The target is a nonstructural protein from unclassified Microviridae.

Target sequence: MKLYAIKDKAMGFNSPFGANNNYHAQRMTADSMRDEKSLLSTHPEDYDLYELGEYDTDTGTIKPEVKFMNNLSDFKA

Starting nanobody, numbered sequentially along the chain rather than by an antibody scheme: QVQLVESGGGLAQAGGSLRLSCAASGRGFNNYYMAWFRQPPGKEREFVAAGDWSEGLLYYADSVKGRFTISRDNAKNTVYLQMNSLKPEDTAVYYCAASRVFLPGRIGLYKYWGQGTQVTVSS

Backbone model:
């Protein structure tokens, strides 16, 4: 499974979440922005989506590989 | 910033084939997800196909599954739509589009569009 997190540019990374691939992670991110009054929706430019690495569910090990994916403004129509 | 140019449209007979090309230029092309949309006469623009080749994910509208194939040539910065077993219902203006987000079919997230290429399929 792959690990992801939303980074608040001012406060740092939020709790990580798992997804099978980048499509699933981006869909989860878009769903988290459905509350139009949330900071993610009202100030999406302040937040970035990152891939953090791979999590091996058999061994419990993490291979870190931190990659920028999107600024959350990319999810606004 | 990203510029998209479609080509390869034209006339085809039912059962025939066409191959559309979308040449992309501009800064950061590798950071974009490419898709094909089409607008049939008198109808709204609809999703056709999209891909994320870094993860091997390809999505197709149900109406084109098994007949159309999306592919990419990274060396040429070009995305293709191979259209086989064409039907009159495939008649439309075909558009190439680009998004920073891979959410196939969410038309509002596609910020860059080509001018379109006409495909006409006669019976």
């Amino acid at each position: 499974m792959k690990l992801y997190a939303i980074k608040d540019k001012a406060m740092g990374f939020n709790s990580p979440f798992g997804a099978n691939n980048n499509y699933h992670a981006q869909r989860m991110t878009a769903d988290s922005m459905r509350d139009e009054k949330s900071l993610l929706s009202t100030h999406p430019e302040d937040y970035d989506l990152y891939e953090l690495g791979e999590y091996d569910t058999d061994t419990g090990t993490i291979k870190p590989e931190v990659k920028f994916m999107n600024n959350l403004s990319d999810f606004k129509a | 910033q990203v510029q998209l140019v479609e080509s390869g449209g034209g006339l085809a007979q039912a059962g025939g084939s066409l191959r559309l090309s979308c040449a992309a230029s501009g800064r950061g092309f590798n950071n974009y997800y490419m898709a094909w949309f089409r607008q049939p006469p008198g109808k709204e623009r609809e999703f056709v196909a999209a891909g994320d080749w870094s993860e091997g994910l390809l999505y197709y509208a149900d109406s084109v599954k098994g007949r159309f194939t999306i592919s990419r040539d990274n060396a040429k910065n070009t995305v293709y739509l191979q259209m086989n077993s064409l039907k009159p219902e495939d008649t439309a203006v075909y558009y190439c589009a680009a998004s920073r987000v891979f959410l196939p079919g969410r038309i509002g997230l596609y910020k860059y569009w080509g001018q379109g290429t006409q495909v006409t399929v006669s019976s």

All structures and changes in binding described here are computational predictions, and none has been measured.

## Design 1: positions 102 and 105

The predicted effect of asparagine in place of Phe102 and aspartate in place of Gly105, both in the binder's CDR3, is strongly favorable. Position 102 keeps its backbone hydrogen bond to target Gln26, although it and binder Pro104 lose contact with target Tyr23. Where glycine had no lasting partner, Asp105 forms a salt bridge with target Arg27. Binder Tyr33 and Leu103 also reach target Gln26, and binder Leu109 reaches target Lys76. The charge pair is a plausible source of the gain, but the edits are not tested separately. This design becomes the parent sequence.

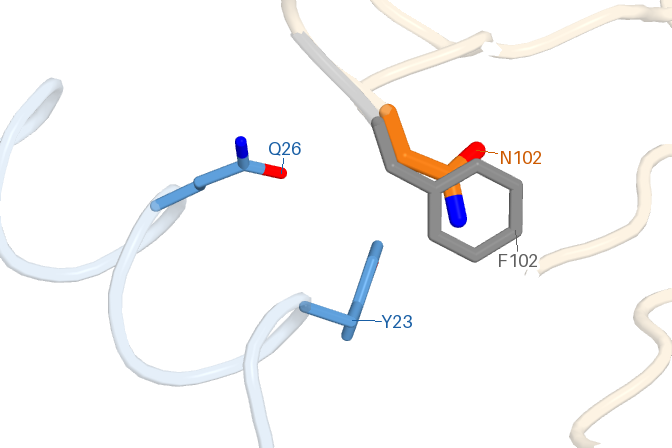
Asparagine in place of Phe102 near target Tyr23 and Gln26, with the old side chain gray, the new one orange and target residues blue. The close-ups each come from a single predicted structure, whose polar contacts are dashed; a bond that most other predictions lack is treated as absent in the text.

## Design 2: positions 55 and 108

The variant with tyrosine in place of Glu55 (CDR2) and asparagine in place of Gly108 (CDR3) shows a large loss in predicted affinity. Tyrosine hydrogen-bonds to target Lys2 and Asn22, but lacks the charge for glutamate's salt bridge with Lys2 and no longer contacts target Asn21. Asn108 rests against target Ala77, which glycine only grazed. The missing charge pair probably outweighs this addition, and the parent sequence stands.

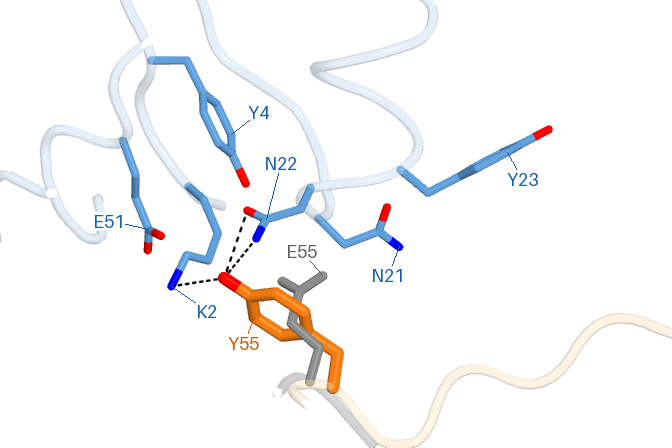
Tyrosine in place of Glu55, with target Lys2, Asn21 and Asn22.

## Design 3: positions 102, 107 and 111

With phenylalanine in place of Asn102, leucine in place of Ile107 and arginine in place of Lys111, all in CDR3, the modelled complex is much less stable. Phe102 and binder Pro104 regain target Tyr23, while binder Tyr33 and Leu103 lose target Gln26. Position 107 has no persistent contact either way, and Arg111 bonds to the backbone of target Ser73 as well as Lys76. These exchanges do not clearly explain so large a loss. The edits are dropped.

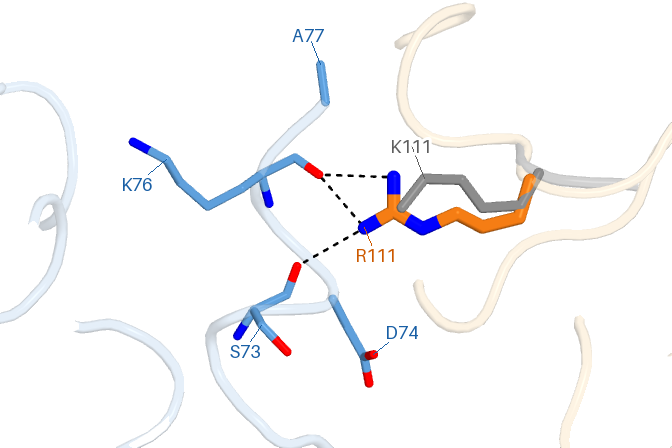
Arginine in place of Lys111, with target Ser73 and Lys76.

## Design 4: positions 55 and 109

The computed effect of tyrosine in place of Glu55 and lysine in place of Leu109 (CDR3) is strongly detrimental, and the complex cannot be modelled reliably. In the parent sequence, which is retained, Leu109 lies against target Phe75 and Lys76. Lysine would bring a positive charge beside an aromatic ring and another lysine. Since Tyr55 allowed a defined complex in design 2, Lys109 may be what makes this one uncertain.

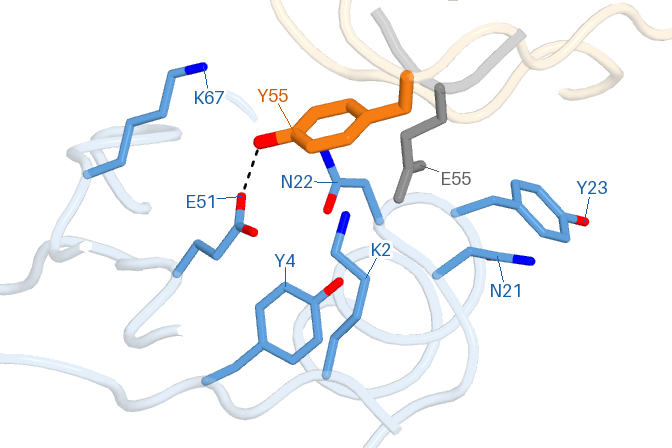
Tyrosine in place of Glu55, with target Lys2, Asn22 and their neighbors.

## Design 5: positions 108 and 111

The variant with aspartate in place of Gly108 and arginine in place of Lys111 shows a gain in predicted affinity. Asp108 makes fuller contact with target Ala77 than glycine did, and Arg111 preserves the hydrogen bond to the backbone of target Lys76. Asparagine at 108 and arginine at 111 each appeared in a poorer design, so the contacts alone do not settle which edit helps. Both enter the parent sequence.

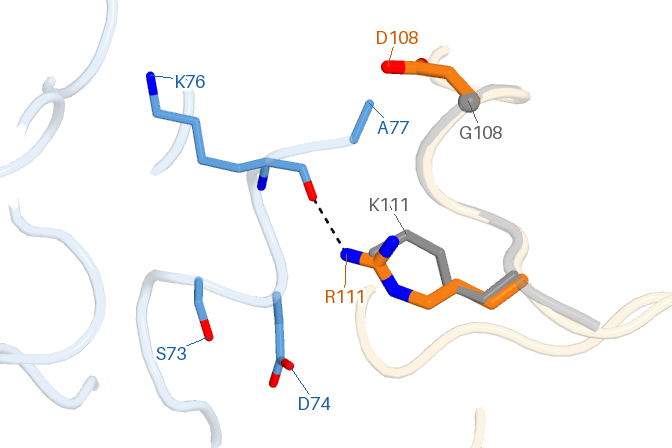
Arginine in place of Lys111 and aspartate in place of Gly108, with target Lys76 and Ala77.

## Design 6: positions 102, 103 and 111

With leucine in place of Asn102, serine in place of Leu103 and glycine in place of Arg111, the complex is predicted to be far less stable, with no dependable binding arrangement. In the parent sequence, Leu103 sits among target Tyr23, Gln26, Arg27 and Phe75, a space that small, polar serine would fill poorly. Glycine also removes the side chain that bonds to target Lys76. Either could contribute, and none of the edits is kept.

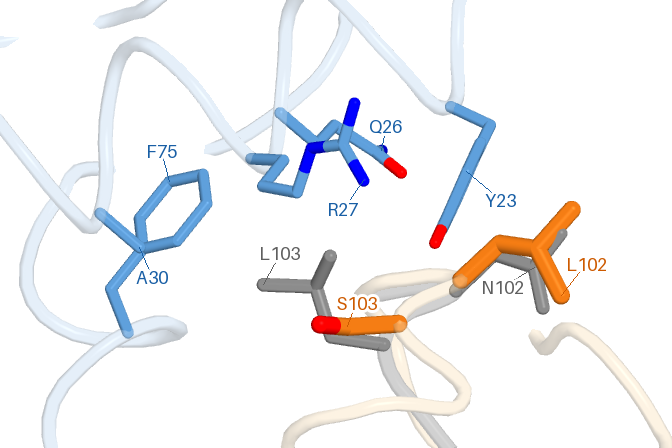
Serine in place of Leu103 and leucine in place of Asn102, with target Tyr23, Gln26, Arg27 and Phe75.

## Design 7: positions 55 and 101

The predicted effect of histidine in place of Glu55 and aspartate in place of Val101 (CDR3) is strongly detrimental, leaving the binder's position uncertain. Histidine cannot supply a negative charge to target Lys2. Val101 nestles against target Gln26, Asp74 and Phe75, where aspartate would probably be repelled by Asp74 and poorly matched to the ring. The parent sequence is unchanged.

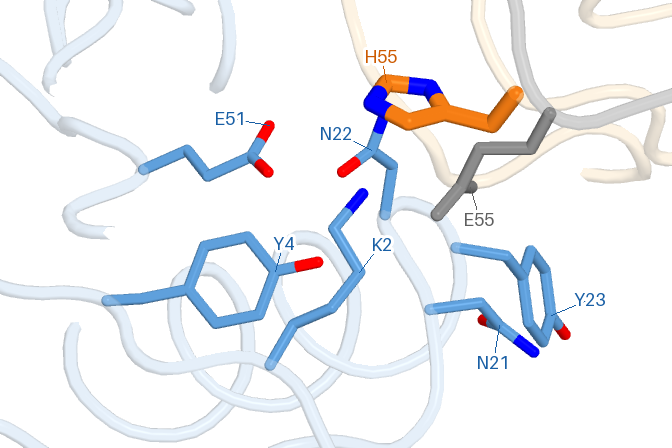
Histidine in place of Glu55, laid onto the earlier design's pose, with target Lys2, Asn21 and Asn22.

## Design 8: positions 31, 54 and 102

The variant with arginine in place of Asn31 (CDR1), aspartate in place of Ser54 (CDR2) and isoleucine in place of Asn102 gains predicted affinity. Neither Arg31 nor Asp54 holds a contact with the target. Ile102 keeps the backbone bond to target Gln26 and, with binder Pro104, meets target Tyr23. Binder Asp52 gains a hydrogen bond to target Asn22 and binder Arg100 a backbone bond to Gln26, while binder Leu103 leaves target Phe75. Phenylalanine also reached Tyr23 in a poorer design, so any benefit from isoleucine presumably depends on shape as well as hydrophobicity. All three edits join the parent sequence.

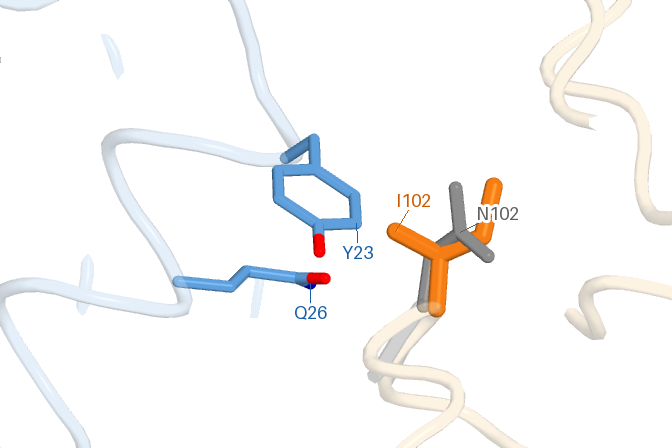
Isoleucine in place of Asn102, with target Tyr23 and Gln26.

## Design 9: positions 57, 100 and 106

With methionine in place of Leu57 (CDR2), and lysine in place of Arg100 and alanine in place of Arg106 (CDR3), the modelled complex is much less stable. Met57 only brushes target Asn21, where leucine sat closely. Lys100 retains its backbone bonds but loses arginine's salt bridge with target Asp74 and hydrogen bond to the backbone of target Met69, suggesting that positive charge alone is insufficient. Ala106 gives up a bond to the backbone of target Phe75. The edits are discarded.

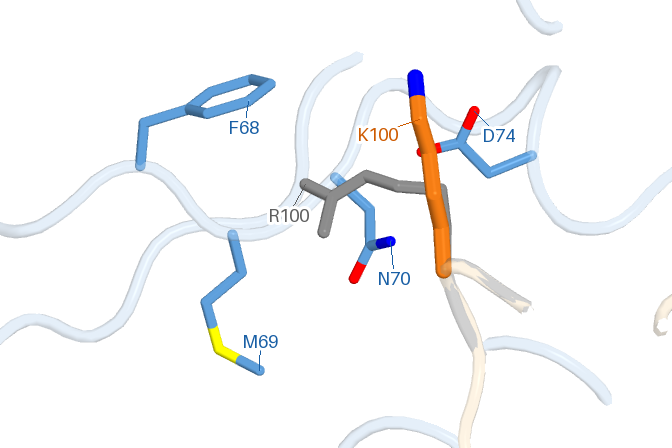
Lysine in place of Arg100, with target Met69, Asn70 and Asp74.

## Design 10: positions 102 and 105

The computed effect of valine in place of Ile102 and isoleucine in place of Asp105 is strongly unfavorable. The shorter Val102 contacts target Asn22 instead of Tyr23. Ile105 still lies against target Arg27 but cannot pair with its charge. Binder Arg100 loses its backbone bonds to target Gln26 and Asn70, which suggests that the loop shifts. The parent sequence stands.

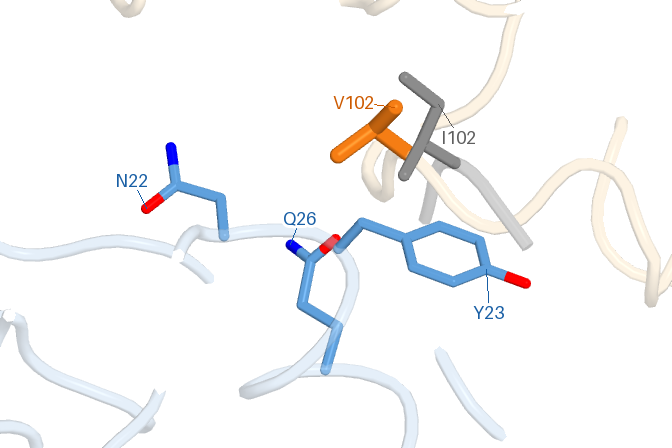
Valine in place of Ile102, with target Asn22, Tyr23 and Gln26.

## Design 11: positions 104 and 106

The variant with threonine in place of Pro104 and glutamine in place of Arg106, both in CDR3, shows essentially no change in predicted affinity. Threonine trades proline's nonpolar contact with target Tyr23 for hydrogen bonds. Gln106 loses the bond to target Phe75 and only skims target Arg27, while binder Asp108 leaves target Ala77. Either these contacts matter little or the changes offset one another. The parent sequence is retained.

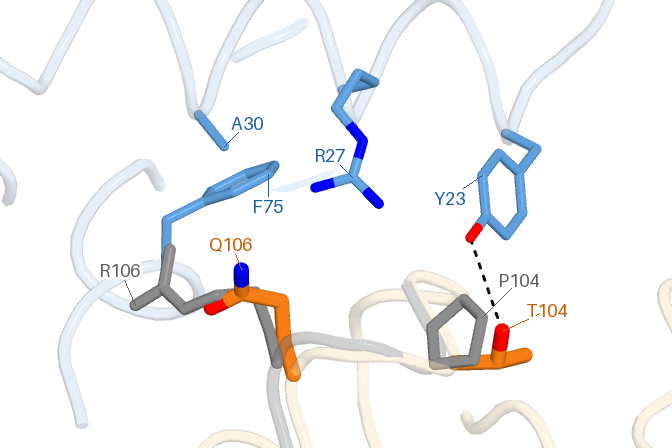
Threonine in place of Pro104 and glutamine in place of Arg106, with target Tyr23, Arg27 and Phe75.

## Design 12: positions 59 and 111

With glycine in place of Tyr59 (CDR2) and threonine in place of Arg111, the predicted complex is far less stable. Glycine removes the ring that lay against target Tyr23, and threonine seems too short for the backbone bonds that arginine now makes to target Ser73 and Lys76. Both positions fall out of regular contact, and neither edit is kept.

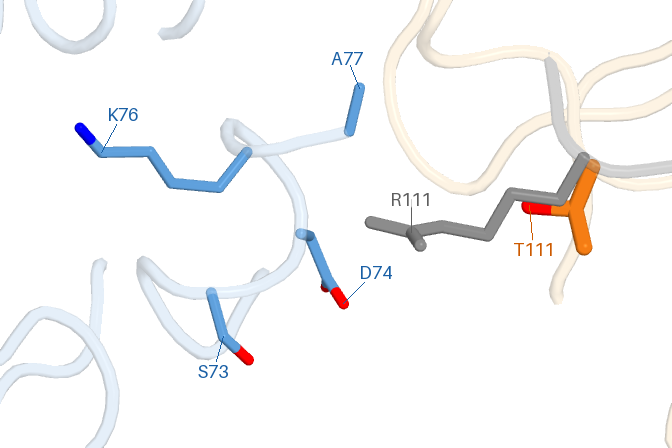
Threonine in place of Arg111, with target Ser73 and Lys76.

## Design 13: positions 101 and 105

The predicted effect of proline in place of Val101 and glycine in place of Asp105 is strongly detrimental. Proline keeps target Gln26 and Phe75 but loses Asp74, and glycine abolishes the salt bridge with target Arg27. Binder Arg100 again loses its backbone bonds to target Gln26 and Asn70. Binder Leu103 regains Phe75, apparently without compensating. The parent sequence remains.

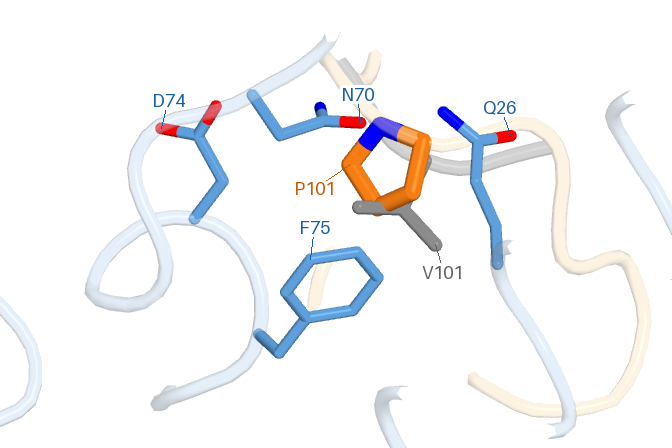
Proline in place of Val101, with target Gln26, Asp74 and Phe75.

## Design 14: positions 54 and 105

The variant with serine in place of Asp54 and proline in place of Asp105 shows a large loss in computed affinity. Ser54 merely grazes target Asn22, and Pro105 exchanges the salt bridge with target Arg27 for a glancing contact with Tyr23. Binder Arg100 loses both backbone bonds and its salt bridge with target Asp74. This recurring disturbance suggests that Asp105 helps hold CDR3 in position. The edits are not carried forward.

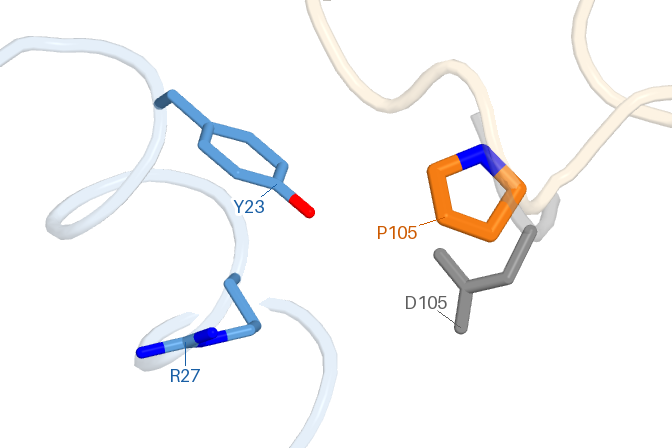
Proline in place of Asp105, with target Tyr23 and Arg27.

## Design 15: positions 52 and 59

With threonine in place of Asp52 and histidine in place of Tyr59, both in CDR2, the modelled complex is much less stable. Thr52 loses the hydrogen bond to target Asn22. The smaller ring of His59 still meets target Tyr23, but binder Pro104 leaves Tyr23 and binder Leu103 leaves target Gln26. CDR2 may therefore help seat CDR3. The parent sequence is unchanged.

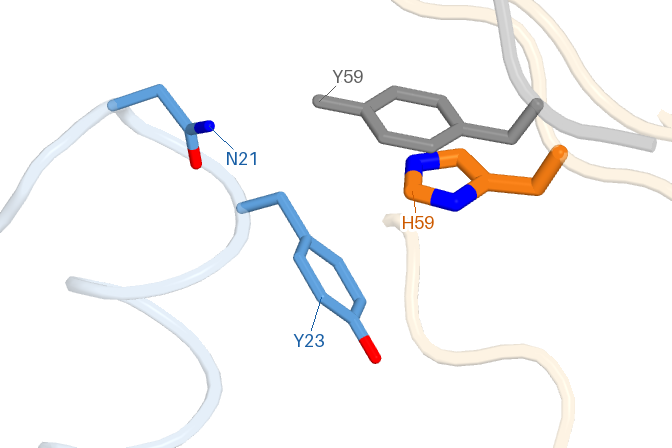
Histidine in place of Tyr59, with target Asn21 and Tyr23.

## Design 16: positions 52, 101 and 109

The predicted effect of threonine in place of Asp52, aspartate in place of Val101 and tyrosine in place of Leu109 is strongly unfavorable, and no trustworthy complex emerges. As in design 7, aspartate would approach target Asp74, while tyrosine might crowd target Phe75 and Lys76. Both designs with Asp101 lack a reliable structure, which implicates it without isolating it. The parent sequence stands.

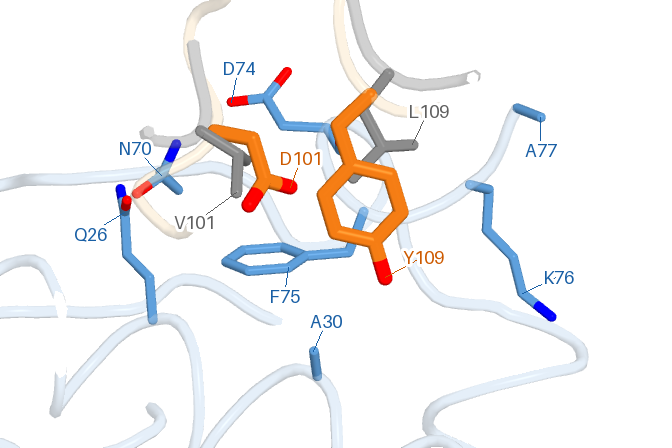
Aspartate in place of Val101 and tyrosine in place of Leu109, laid onto the earlier design's pose, with target Asp74, Phe75 and Lys76.

## Design 17: positions 28 and 105

The variant with threonine in place of Gly28 (CDR1) and proline in place of Asp105 shows a large loss in predicted affinity. Position 28 has no lasting contact before or after. Proline again forfeits the salt bridge with target Arg27, and binder Arg100 loses its backbone bond to target Gln26. The resemblance to design 14 points to position 105. Both edits are dropped.

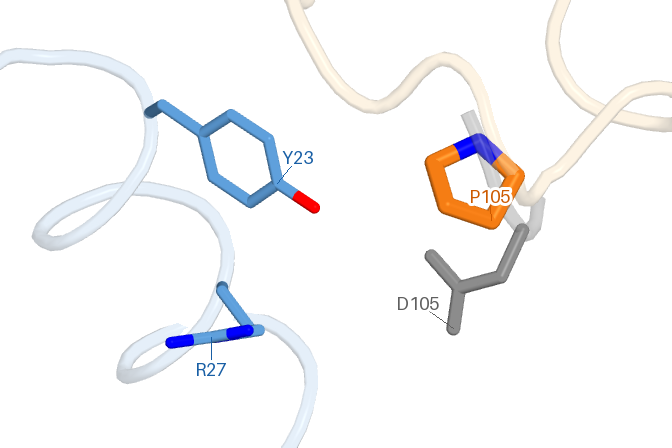
Proline in place of Asp105, with target Tyr23 and Arg27.

## Design 18: positions 55 and 111

With tyrosine in place of Glu55 and histidine in place of Arg111, the computed complex is far less stable. Tyr55 lies against target Lys2 and Asn22 and hydrogen-bonds to target Glu51, but the salt bridge with Lys2 is gone. His111 only skirts target Lys76 and Ala77, without arginine's bonds to the target backbone. Both losses probably contribute, and the parent sequence is retained.

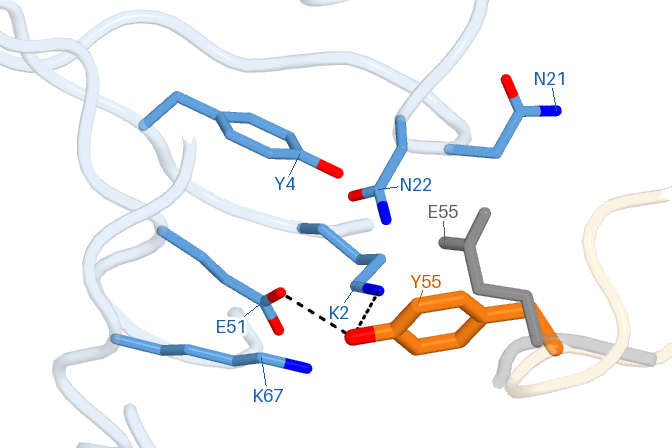
Tyrosine in place of Glu55, with target Lys2, Asn22 and Glu51.

## What the predictions favor

The best sequence is that of design 8: QVQLVESGGGLAQAGGSLRLSCAASGRGFNRYYMAWFRQPPGKEREFVAAGDWDEGLLYYADSVKGRFTISRDNAKNTVYLQMNSLKPEDTAVYYCAASRVILPDRIDLYRYWGQGTQVTVSS

It differs from the starting nanobody by Arg31, Asp54, Ile102, Asp105, Asp108 and Arg111. Its interface is modelled with confidence and its predicted binding is much stronger.

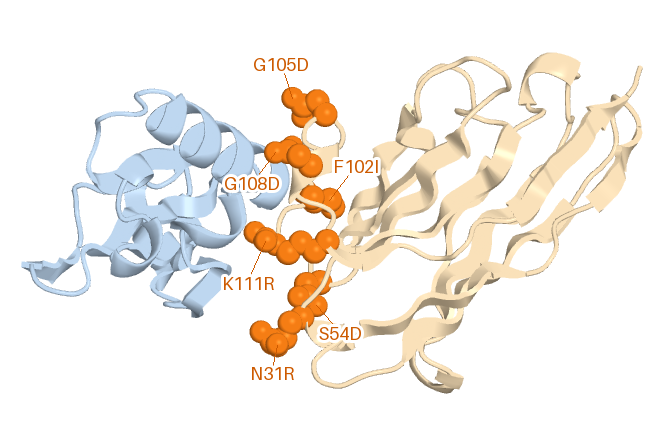
The whole final complex, with the target pale blue, the binder pale orange and side chains that differ from the start as orange spheres.

Because edits always come in groups, individual preferences are inferences. The predictions most consistently favor acidic binder residues facing the target's positive charges: Glu55 opposite Lys2 and Asp105 opposite Arg27. They also favor binder Arg100, which engages target Asp74 and the strand at Met69 and Asn70, and a long basic side chain at binder position 111, reaching the target backbone around Lys76.

Among these polar contacts, the target appears to prefer aliphatic side chains at binder positions 101, 102, 103 and 109, covering its Tyr23, Gln26 and Phe75. In CDR2, binder Asp52, Leu57 and Tyr59 complement target Asn22, Asn21 and Tyr23, respectively. Binder positions 104 and 106 seem more tolerant. The predictions argue against removing the negative charge at 55 or 105, introducing charge at 101 or 109, and shortening the side chains at 59, 103 or 111.